# Designing a minibinder against a Streptomyces DUF4440 protein

This site on a DUF4440 domain-containing protein from Streptomyces poses a problem of mixed chemistry. It spans helix, strand and loop, with hydrocarbon side chains lying among acidic and basic ones. A binder has to cover the nonpolar surface while compensating any polar group that it shields from water.

Target sequence: MSQESEDVNAAIAGELRLMDPAVRASRSLAGALLDPEFVEVGASGRRWTYEEMLSALPGLDGGGADRPRHEPSDMAGEVLGPGLVHLTYETVLDGARARRSSLWRRRAGETAWRMYYHQATPVPAGAGSPDRTPPAPDGPA

Starting minibinder, 65 residues: MKRGSVRAFDIGDYVVYIYRSDEEVYLFIFKKGDVDPKVIKLPAEEVKSINFSRVLSLVKRALRQ

A model of the two together, with the target as the first chain:
Amino acid sequence: MSQESEDVNAAIAGELRLMDPAVRASRSLAGALLDPEFVEVGASGRRWTYEEMLSALPGLDGGGADRPRHEPSDMAGEVLGPGLVHLTYETVLDGARARRSSLWRRRAGETAWRMYYHQATPVPAGAGSPDRTPPAPDGPA
Amino acid sequence: MKRGSVRAFDIGDYVVYIYRSDEEVYLFIFKKGDVDPKVIKLPAEEVKSINFSRVLSLVKRALRQ
Repeated sequence: MSQESEDVNAAIAGELRLMDPAVRASRSLAGALLDPEFVEVGASGRRWTYEEMLSALPGLDGGGADRPRHEPSDMAGEVLGPGLVHLTYETVLDGARARRSSLWRRRAGETAWRMYYHQATPVPAGAGSPDRTPPAPDGPA
Repeated sequence: MKRGSVRAFDIGDYVVYIYRSDEEVYLFIFKKGDVDPKVIKLPAEEVKSINFSRVLSLVKRALRQ
């Protein structure tokens, strides 16, 4: 497997891990997956920092332990430079579709990949639909 | 890397994500509550159907390594 494929796979693995409710509920596990300089612009348009996201993540999934596991679609990754991977994908969470972009970073001298940036863009409901579809929640999918 | 689909399976203490792109399948196997997954690359022809029985078989093989 090429180094570029390994780097993309490491970023994809990290993205998928942040979708795990047990990881999102653990400050230590989620904190290991976010870069200290992490920033997100959520589907609401709100900007979140590292500390804000770690504090909010447990509540962003709601309280239901039986919520469906998220299955992203159309997922792709590309190495943009040393230690930098760009992921794009789509989600439908509780009927709310969003197109998502993440930057994953491995700092020089380190082995861990961490999410440096995430942005979610809501996809509007189709023509003629009521506007009853709630927006996707903020935070990584 | 080309665009691909993801399926997720819960198998005991593990969550397995299957990422299928054009000619390749990747298994991302992680223990619940752990951040270090095992990643296995397979040719797509070896995984022609994705159901629970097939996924369980692949996971058992991968964990013996």

The binder meets this surface with its β-strands and nearby loops. Each variant is compared with the incumbent, the best design up to that point. However plausible they look, all structures and outcomes here are computed rather than measured.

## 1. Asp36Glu

Given Asp36Glu, predicted binding to the target stays about level. Binder Asp36 sits in a loop and only grazes target Arg17. Glutamate carries the same charge one methylene farther out and finds no lasting partner, which suggests that this peripheral position has little to lose. The starting design remains the incumbent.

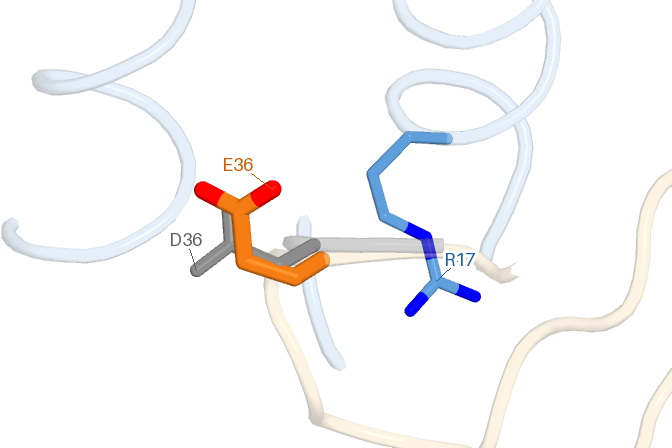
Asp36Glu beside target Arg17, with the old side chain in gray, the new one in orange and the target residue in blue. Dashes in these pictures mark polar contacts in a single prediction; the description keeps to bonds found in a majority of the models.

## 2. Arg3Trp

Arg3Trp appears severely detrimental to predicted binding. From the binder's N-terminal loop, Arg3 forms a salt bridge with target Asp74, hydrogen bonds to that residue's backbone and to target Thr88, and lies against target Asp74 and Ala76. With tryptophan, the binder cannot be placed reliably. An indole lacks the charge and the multiple donors of a guanidinium, so it probably cannot sustain this network. Arg3 stays.

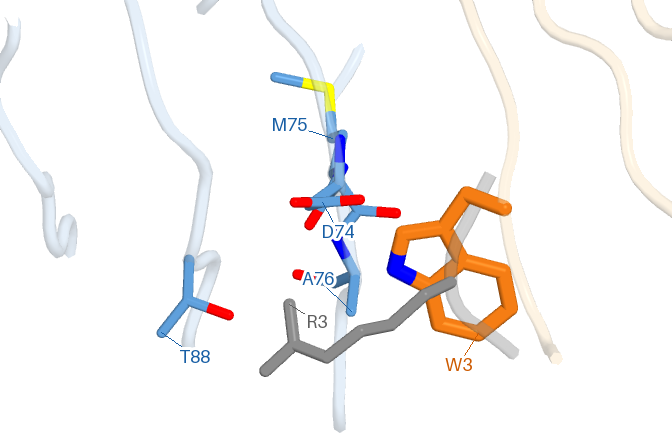
Arg3Trp with target Asp74, Met75, Ala76 and Thr88.

## 3. Gly4Lys

Swapped into the incumbent, Gly4Lys greatly impairs modelled binding. Binder Gly4, in the first strand, makes main-chain hydrogen bonds with the backbone of target Asp74 and Met75. The lysine variant has no trustworthy bound arrangement. Backbones paired this closely likely leave too little room for a long side chain, and the glycine is kept.

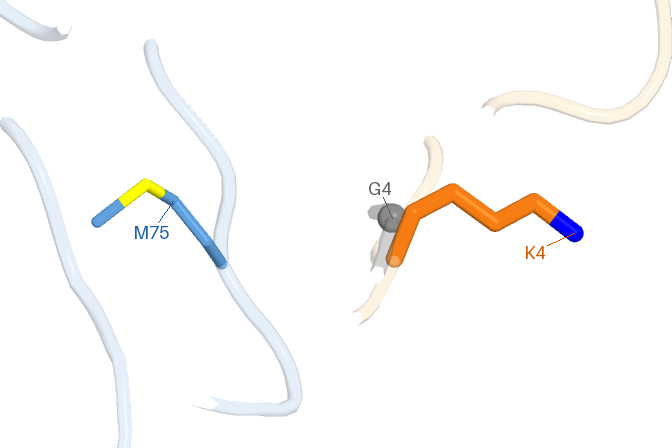
Gly4Lys next to target Met75.

## 4. Phe28Val

Once Phe28Val is introduced, the predicted interaction weakens. Binder Phe28, in the third strand, covers a helical patch made of target Asn9, Ile12, Ala13 and Leu16. With valine, the binder's placement becomes uncertain. A short, branched side chain presumably cannot reach across enough of this patch, and the swap is dropped.

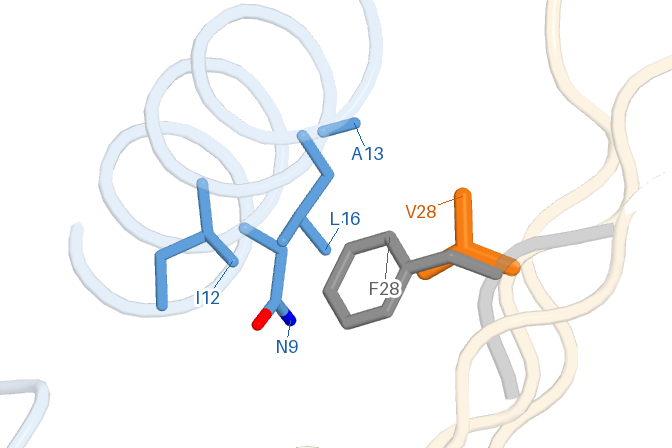
Phe28Val facing target Asn9, Ile12, Ala13 and Leu16.

## 5. Arg7Leu + Phe28Met

Engagement of the target by the Arg7Leu + Phe28Met variant is predicted to wane. Methionine holds on to target Asn9, Ile12 and Ala13 but gives up Leu16. In the binder's first strand, leucine loses the faint contact that Arg7 has with target Glu71. Elsewhere, binder Val35 loses its backbone hydrogen bond to target Arg17, and binder Lys32 is no longer near the like charge of target Arg69. The cost cannot be assigned to either swap, and neither is kept.

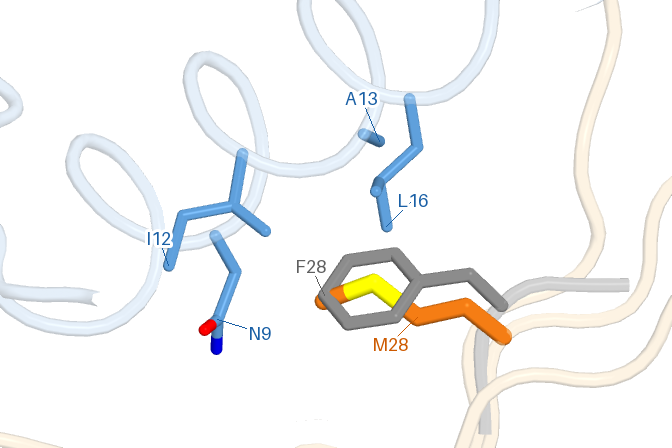
Phe28Met among target Asn9, Ile12, Ala13 and Leu16.

## 6. Asp10Tyr

The Asp10Tyr variant is classed, by prediction, as affinity-reducing. Binder Asp10, in the first strand, forms a salt bridge with target Arg69. Tyrosine rests against target Arg67 and Pro68 instead. Binder Arg7 settles onto target Glu71, but binder Val15 leaves target Arg69 and the bond from binder Val35 to target Arg17 goes. The new packing apparently does not repay the lost polar contacts, so the incumbent stands.

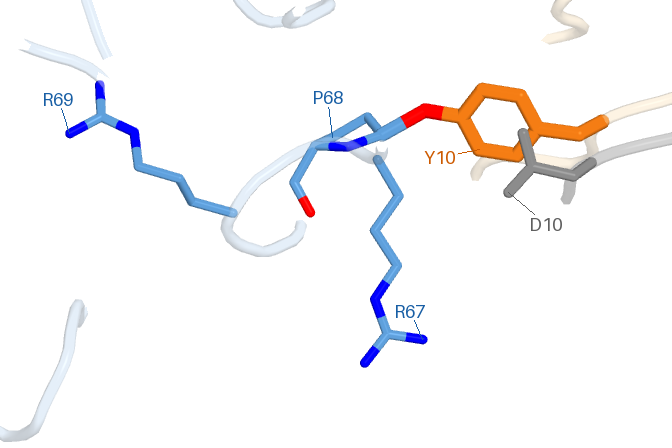
Asp10Tyr with target Arg67, Pro68 and Arg69.

## 7. Met1Tyr

With Met1Tyr, computed binding holds roughly level. The binder's first residue touches target Val8, and tyrosine keeps that contact while also reaching target Gly77. Chain ends tend to be mobile, which may be why the added surface brings no clear benefit. The swap is not carried forward.

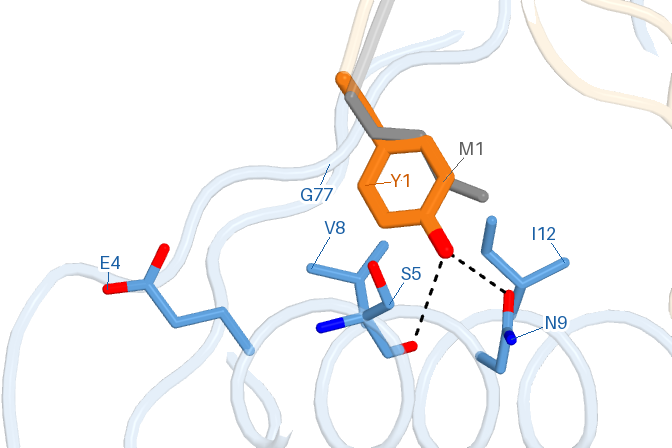
Binder swap Met1Tyr near target Ser5, Val8, Ile12 and Gly77.

## 8. Asp10Ser + Lys41Arg

Asp10Ser + Lys41Arg appears detrimental to modelled binding. Neutral serine loses the salt bridge to target Arg69 and makes no stable contact in its place. Binder Lys32 also ceases to sit near that arginine. In the binder's fourth strand, Arg41 lies against target Met1 just as lysine does. The missing charge pair is the likelier cause, in line with Asp10Tyr, though this variant does not isolate it. Both swaps are set aside.

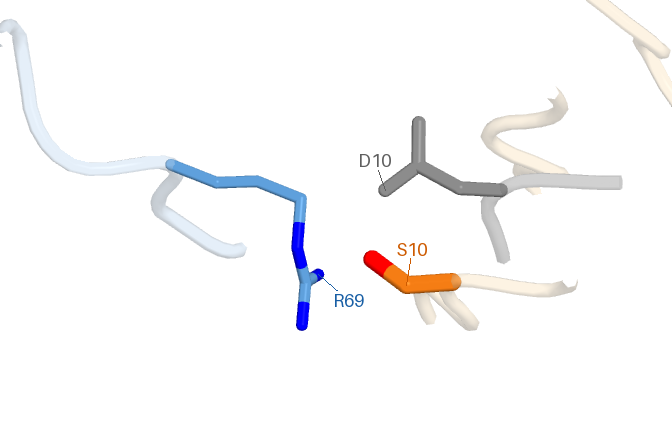
Asp10Ser opposite target Arg69.

## 9. Val39Ile

Placed in the incumbent, Val39Ile boosts predicted binding. Binder Val39, in the fourth strand, has no persistent contact, whereas isoleucine reaches target Asn9. The extra carbon plausibly closes a gap while keeping the β-branching that suits a strand. Binder Val6 also gains a main-chain hydrogen bond with target Pro72, while binder Val35 loses its bond to target Arg17. This variant becomes the incumbent.

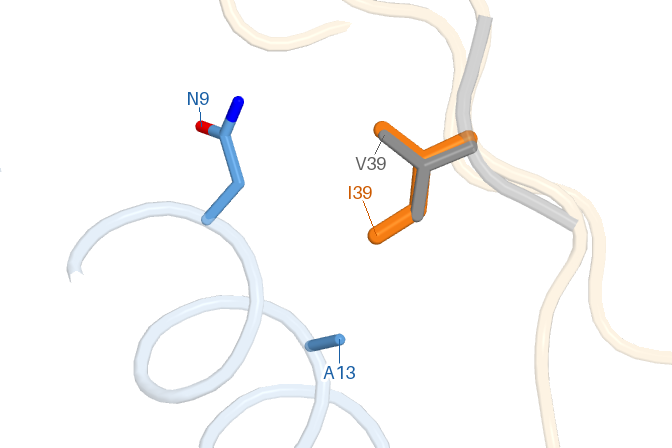
Val39Ile beside target Asn9 and Ala13.

## 10. Ala8Tyr

Once Ala8Tyr is introduced, the modelled interaction weakens sharply. Binder Ala8, in the first strand, sits against target Arg69 and hydrogen bonds through its backbone to target Glu71. Tyrosine retains these contacts, adding a hydrogen bond to the arginine and packing against the glutamate. However, binder Asp10 loses its packing and salt bridge with target Arg69. The ring may displace that charge pair, although the contacts alone do not explain so large a loss. Ala8 stays.

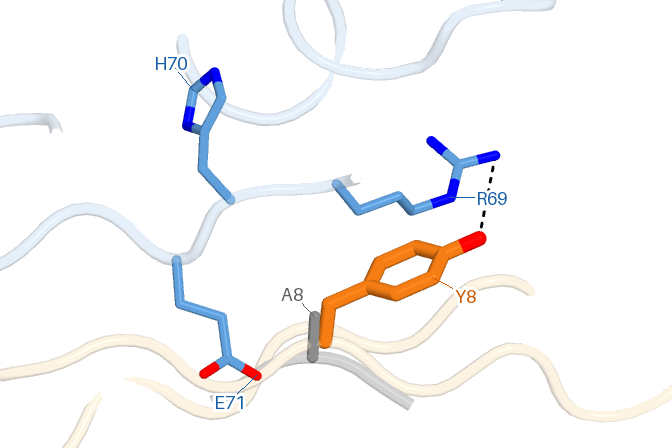
Ala8Tyr with target Arg69, His70 and Glu71.

## 11. Val15Asp + Phe52Glu

Engagement of the target by the Val15Asp + Phe52Glu variant is expected to intensify. In the binder's second strand, Val15 leans on target Arg69. Aspartate instead packs against target Arg17 and forms a salt bridge with it, despite the nearby negative charge of target Asp20. Binder Val35 gains packing with target Arg17 and Leu29, and binder Val6 with target Leu16. The links from binder Asp10 to target Arg69 are lost, as is the hydrogen bond from binder Val6 to target Pro72.

Position 52, in the binder's helix, has no lasting target contact with either side chain. The new salt bridge is thus the more obvious explanation, but the swaps are not tested separately. Both enter the incumbent.

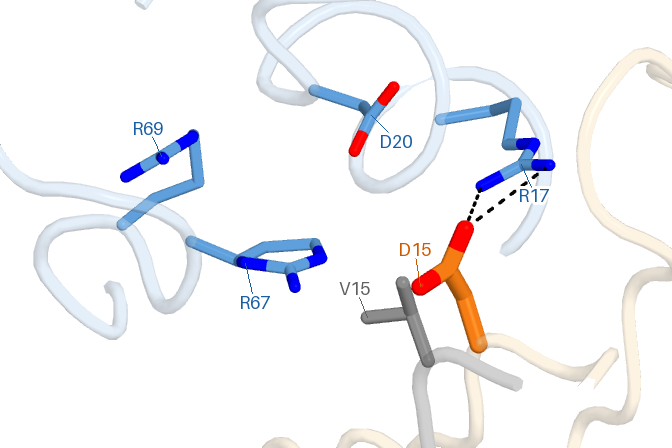
Val15Asp among target Arg17, Asp20, Arg67 and Arg69.

## 12. Phe28Met

Phe28Met, now on its own, is classed as affinity-enhancing in the prediction. Methionine again covers target Asn9, Ile12 and Ala13 and releases Leu16. No new contact explains the gain, though a flexible chain may fit the helix more comfortably than a rigid ring. Variant 5 pairs this swap with Arg7Leu in an earlier background, and either difference could account for the opposite result. Met28 joins the incumbent.

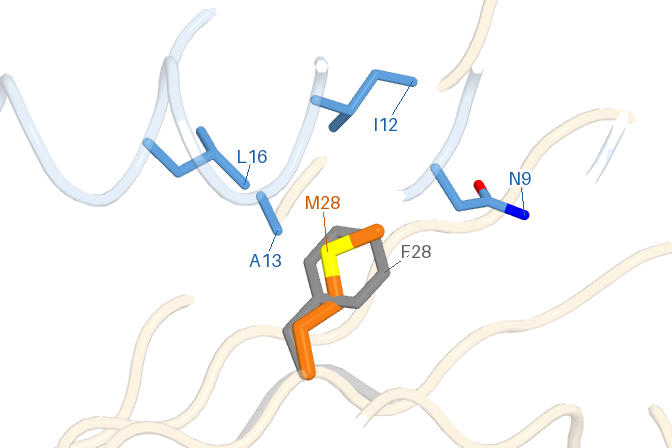
Phe28Met against target Asn9, Ile12, Ala13 and Leu16.

## 13. Arg7Lys + Val35Leu

Given Arg7Lys + Val35Leu, predicted binding drops. Lysine, like arginine, only brushes target Glu71. Binder Val35, in a loop, now nestles among target Arg17, Leu29 and Leu33, and leucine trades the arginine for target Val23. Binder Asp15 also shifts its packing from target Arg17 to Arg69. A looser fit around target Arg17 is a reasonable suspect, but Arg7Lys cannot be cleared. Neither swap is retained.

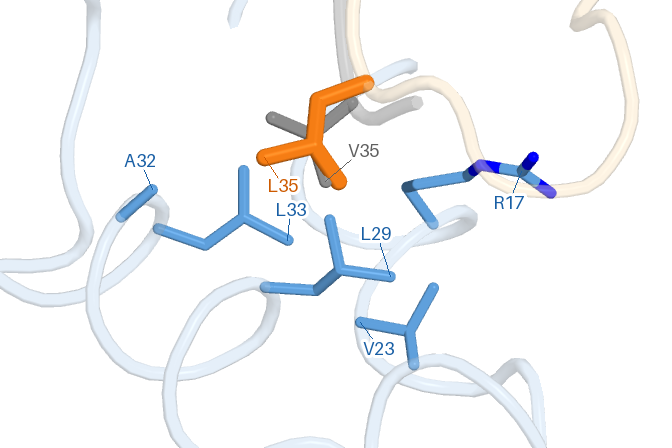
Val35Leu with target Arg17, Val23, Leu29, Ala32 and Leu33.

## 14. Tyr17Ile + Phe30Tyr

Tyr17Ile + Phe30Tyr appears highly detrimental to computed binding. Binder Tyr17, in the second strand, covers target Leu16, while binder Phe30, in the third, covers target Ala13 and Arg17. The variant yields no dependable complex. Isoleucine may fall short of its partner, or the added hydroxyl may crowd the helix, and these effects cannot be told apart. The incumbent keeps both original rings.

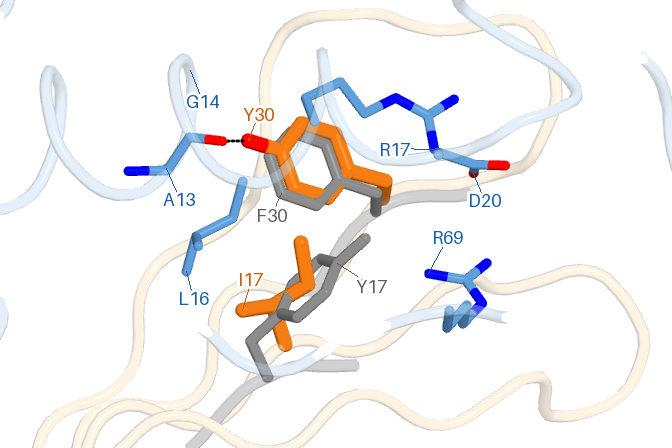
Tyr17Ile + Phe30Tyr near target Ala13, Leu16, Arg17, Asp20 and Arg69.

## 15. Val6Met

Swapped into the incumbent, Val6Met impairs predicted binding. Binder Val6, in the first strand, contacts target Leu16 and Pro72, and methionine extends to target Met75 as well. Other contacts appear, including a backbone hydrogen bond from binder Gly33 to target Asp20. Against that, binder Gly4 loses its main-chain bond with target Asp74, and binder Met1 and Asp15 stop packing against target Glu78 and Arg17, respectively. The longer side chain may pry the paired backbones apart. Val6 stays.

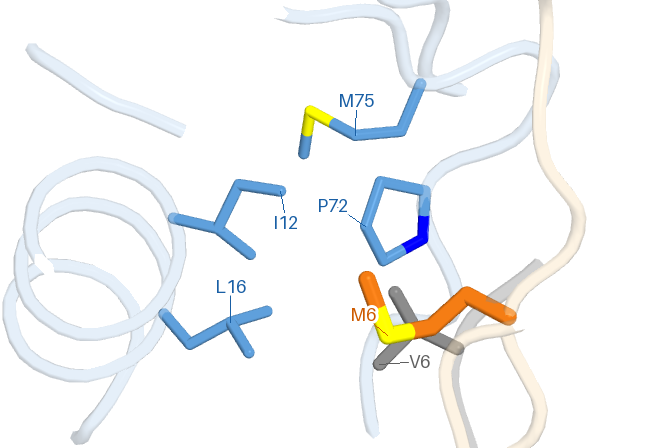
Val6Met among target Ile12, Leu16, Pro72 and Met75.

## 16. Lys31Glu

Once Lys31Glu is introduced, the predicted interaction persists essentially unaltered. This third-strand binder residue hydrogen bonds to target Arg17 through its backbone, and glutamate does the same. Reversing the charge probably matters little because the side chain takes no part in that contact. The incumbent is unchanged.

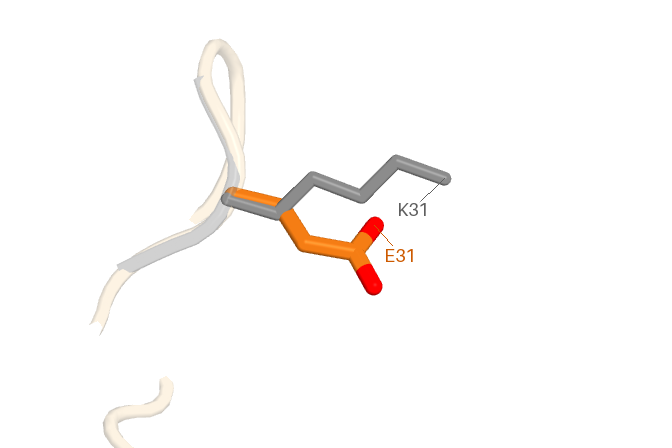
Lys31Glu, with no target residue near enough to be drawn.

## 17. Phe30Trp

Modelled engagement of the target by the Phe30Trp variant wanes. Tryptophan lies on target Ala13 and Arg17, as phenylalanine does, but binder Ala8 loses its packing with target Arg69 and binder Asp15 with target Arg17. The larger ring seems to unsettle its surroundings without finding a new partner, and it is not kept.

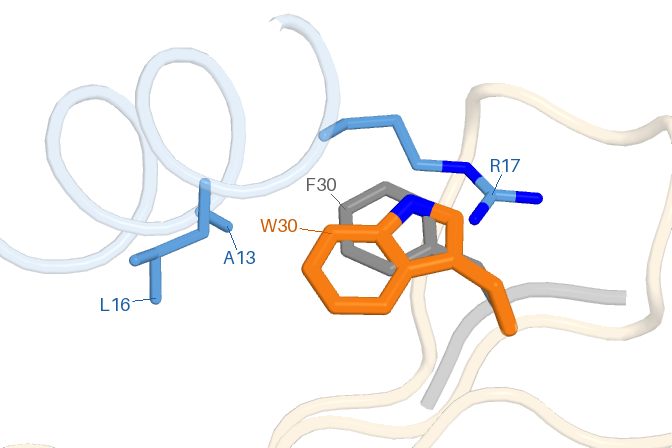
Phe30Trp facing target Ala13, Leu16 and Arg17.

## 18. Val35Phe

For Val35Phe, the predicted classification is strongly affinity-reducing. Phenylalanine keeps target Leu29 and Leu33 and adds Ala32, but it leaves target Arg17, which also loses its packing with binder Asp15. This echoes the leucine variant and suggests that a compact valine can touch both the leucines and the arginine where bulkier residues cannot. Val35 remains.

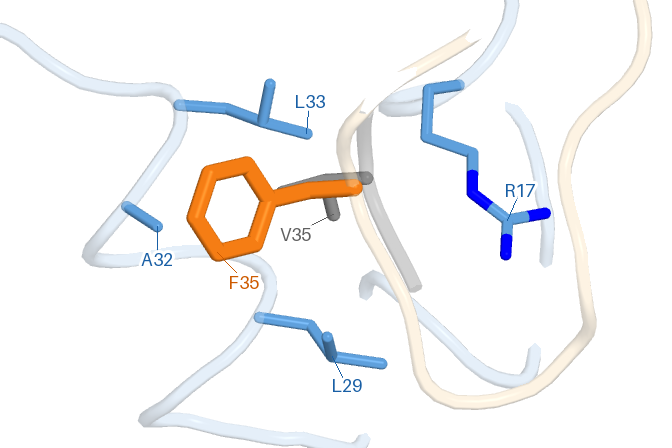
Val35Phe with target Arg17, Leu29, Ala32 and Leu33.

## 19. Phe30Pro

Given Phe30Pro, expected binding drops steeply. Proline still touches target Arg17 but loses Ala13, and binder Asp15 gains packing with target Arg69. Farther off, binder Met1 leaves target Ala76 and Glu78, and binder Arg3 loses its hydrogen bond to the backbone of target Asp74. Proline lacks an amide hydrogen and fits poorly within a strand, so a distorted sheet could explain these distant losses. The swap is discarded.

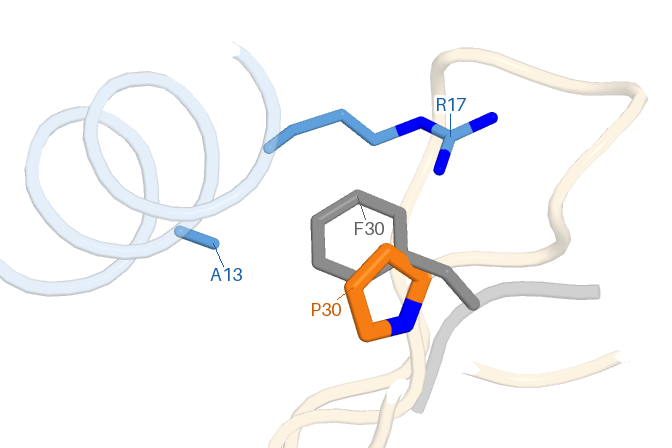
Phe30Pro beside target Ala13 and Arg17.

## The final design

The best design is variant 12, which carries Val15Asp + Phe28Met + Val39Ile + Phe52Glu. It is predicted to bind far better than the starting design, and its interface is modelled with confidence.

Final sequence: MKRGSVRAFDIGDYDVYIYRSDEEVYLMIFKKGDVDPKIIKLPAEEVKSINESRVLSLVKRALRQ

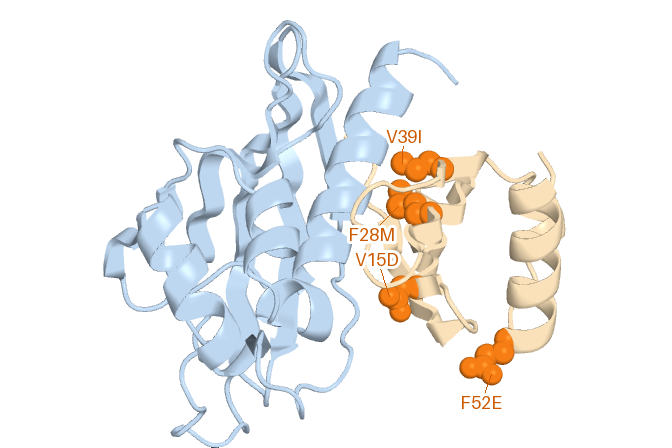
The whole final complex, with the target in pale blue, the binder in pale orange and the side chains that differ from the start as orange spheres.

## What this target wants from a binder

Along target Glu71 to Ala76, the predictions favor a close backbone approach. Binder Arg3 supplies charge and hydrogen-bond donors, Gly4 allows main-chain pairing, and Val6 and Ala8 provide compact packing. The larger replacement tried at each of these positions lowers predicted binding, even where it adds contacts.

Over the target helix that bears Asn9, Ile12, Ala13 and Leu16, they favor well-fitted hydrophobic and aromatic side chains: methionine at binder position 28 in the final background, phenylalanine at 30 and isoleucine at 39. Valine at 28 and tryptophan or proline at 30 are disfavored. Binder Tyr17, Tyr19 and Tyr26 also line this face, although none is tested alone.

Around target Arg17 and Arg69, the predictions favor an acidic partner. Binder Asp10 pairs with target Arg69 at the start, and binder Asp15 bridges both arginines in the final model. A small hydrophobic residue at binder position 35 links target Arg17 to Leu29 and Leu33, while the swaps tried at binder positions 1, 31 and 36 make little difference. The recurring thing to avoid is added bulk that gains surface at the expense of backbone pairing or the contacts around these arginines.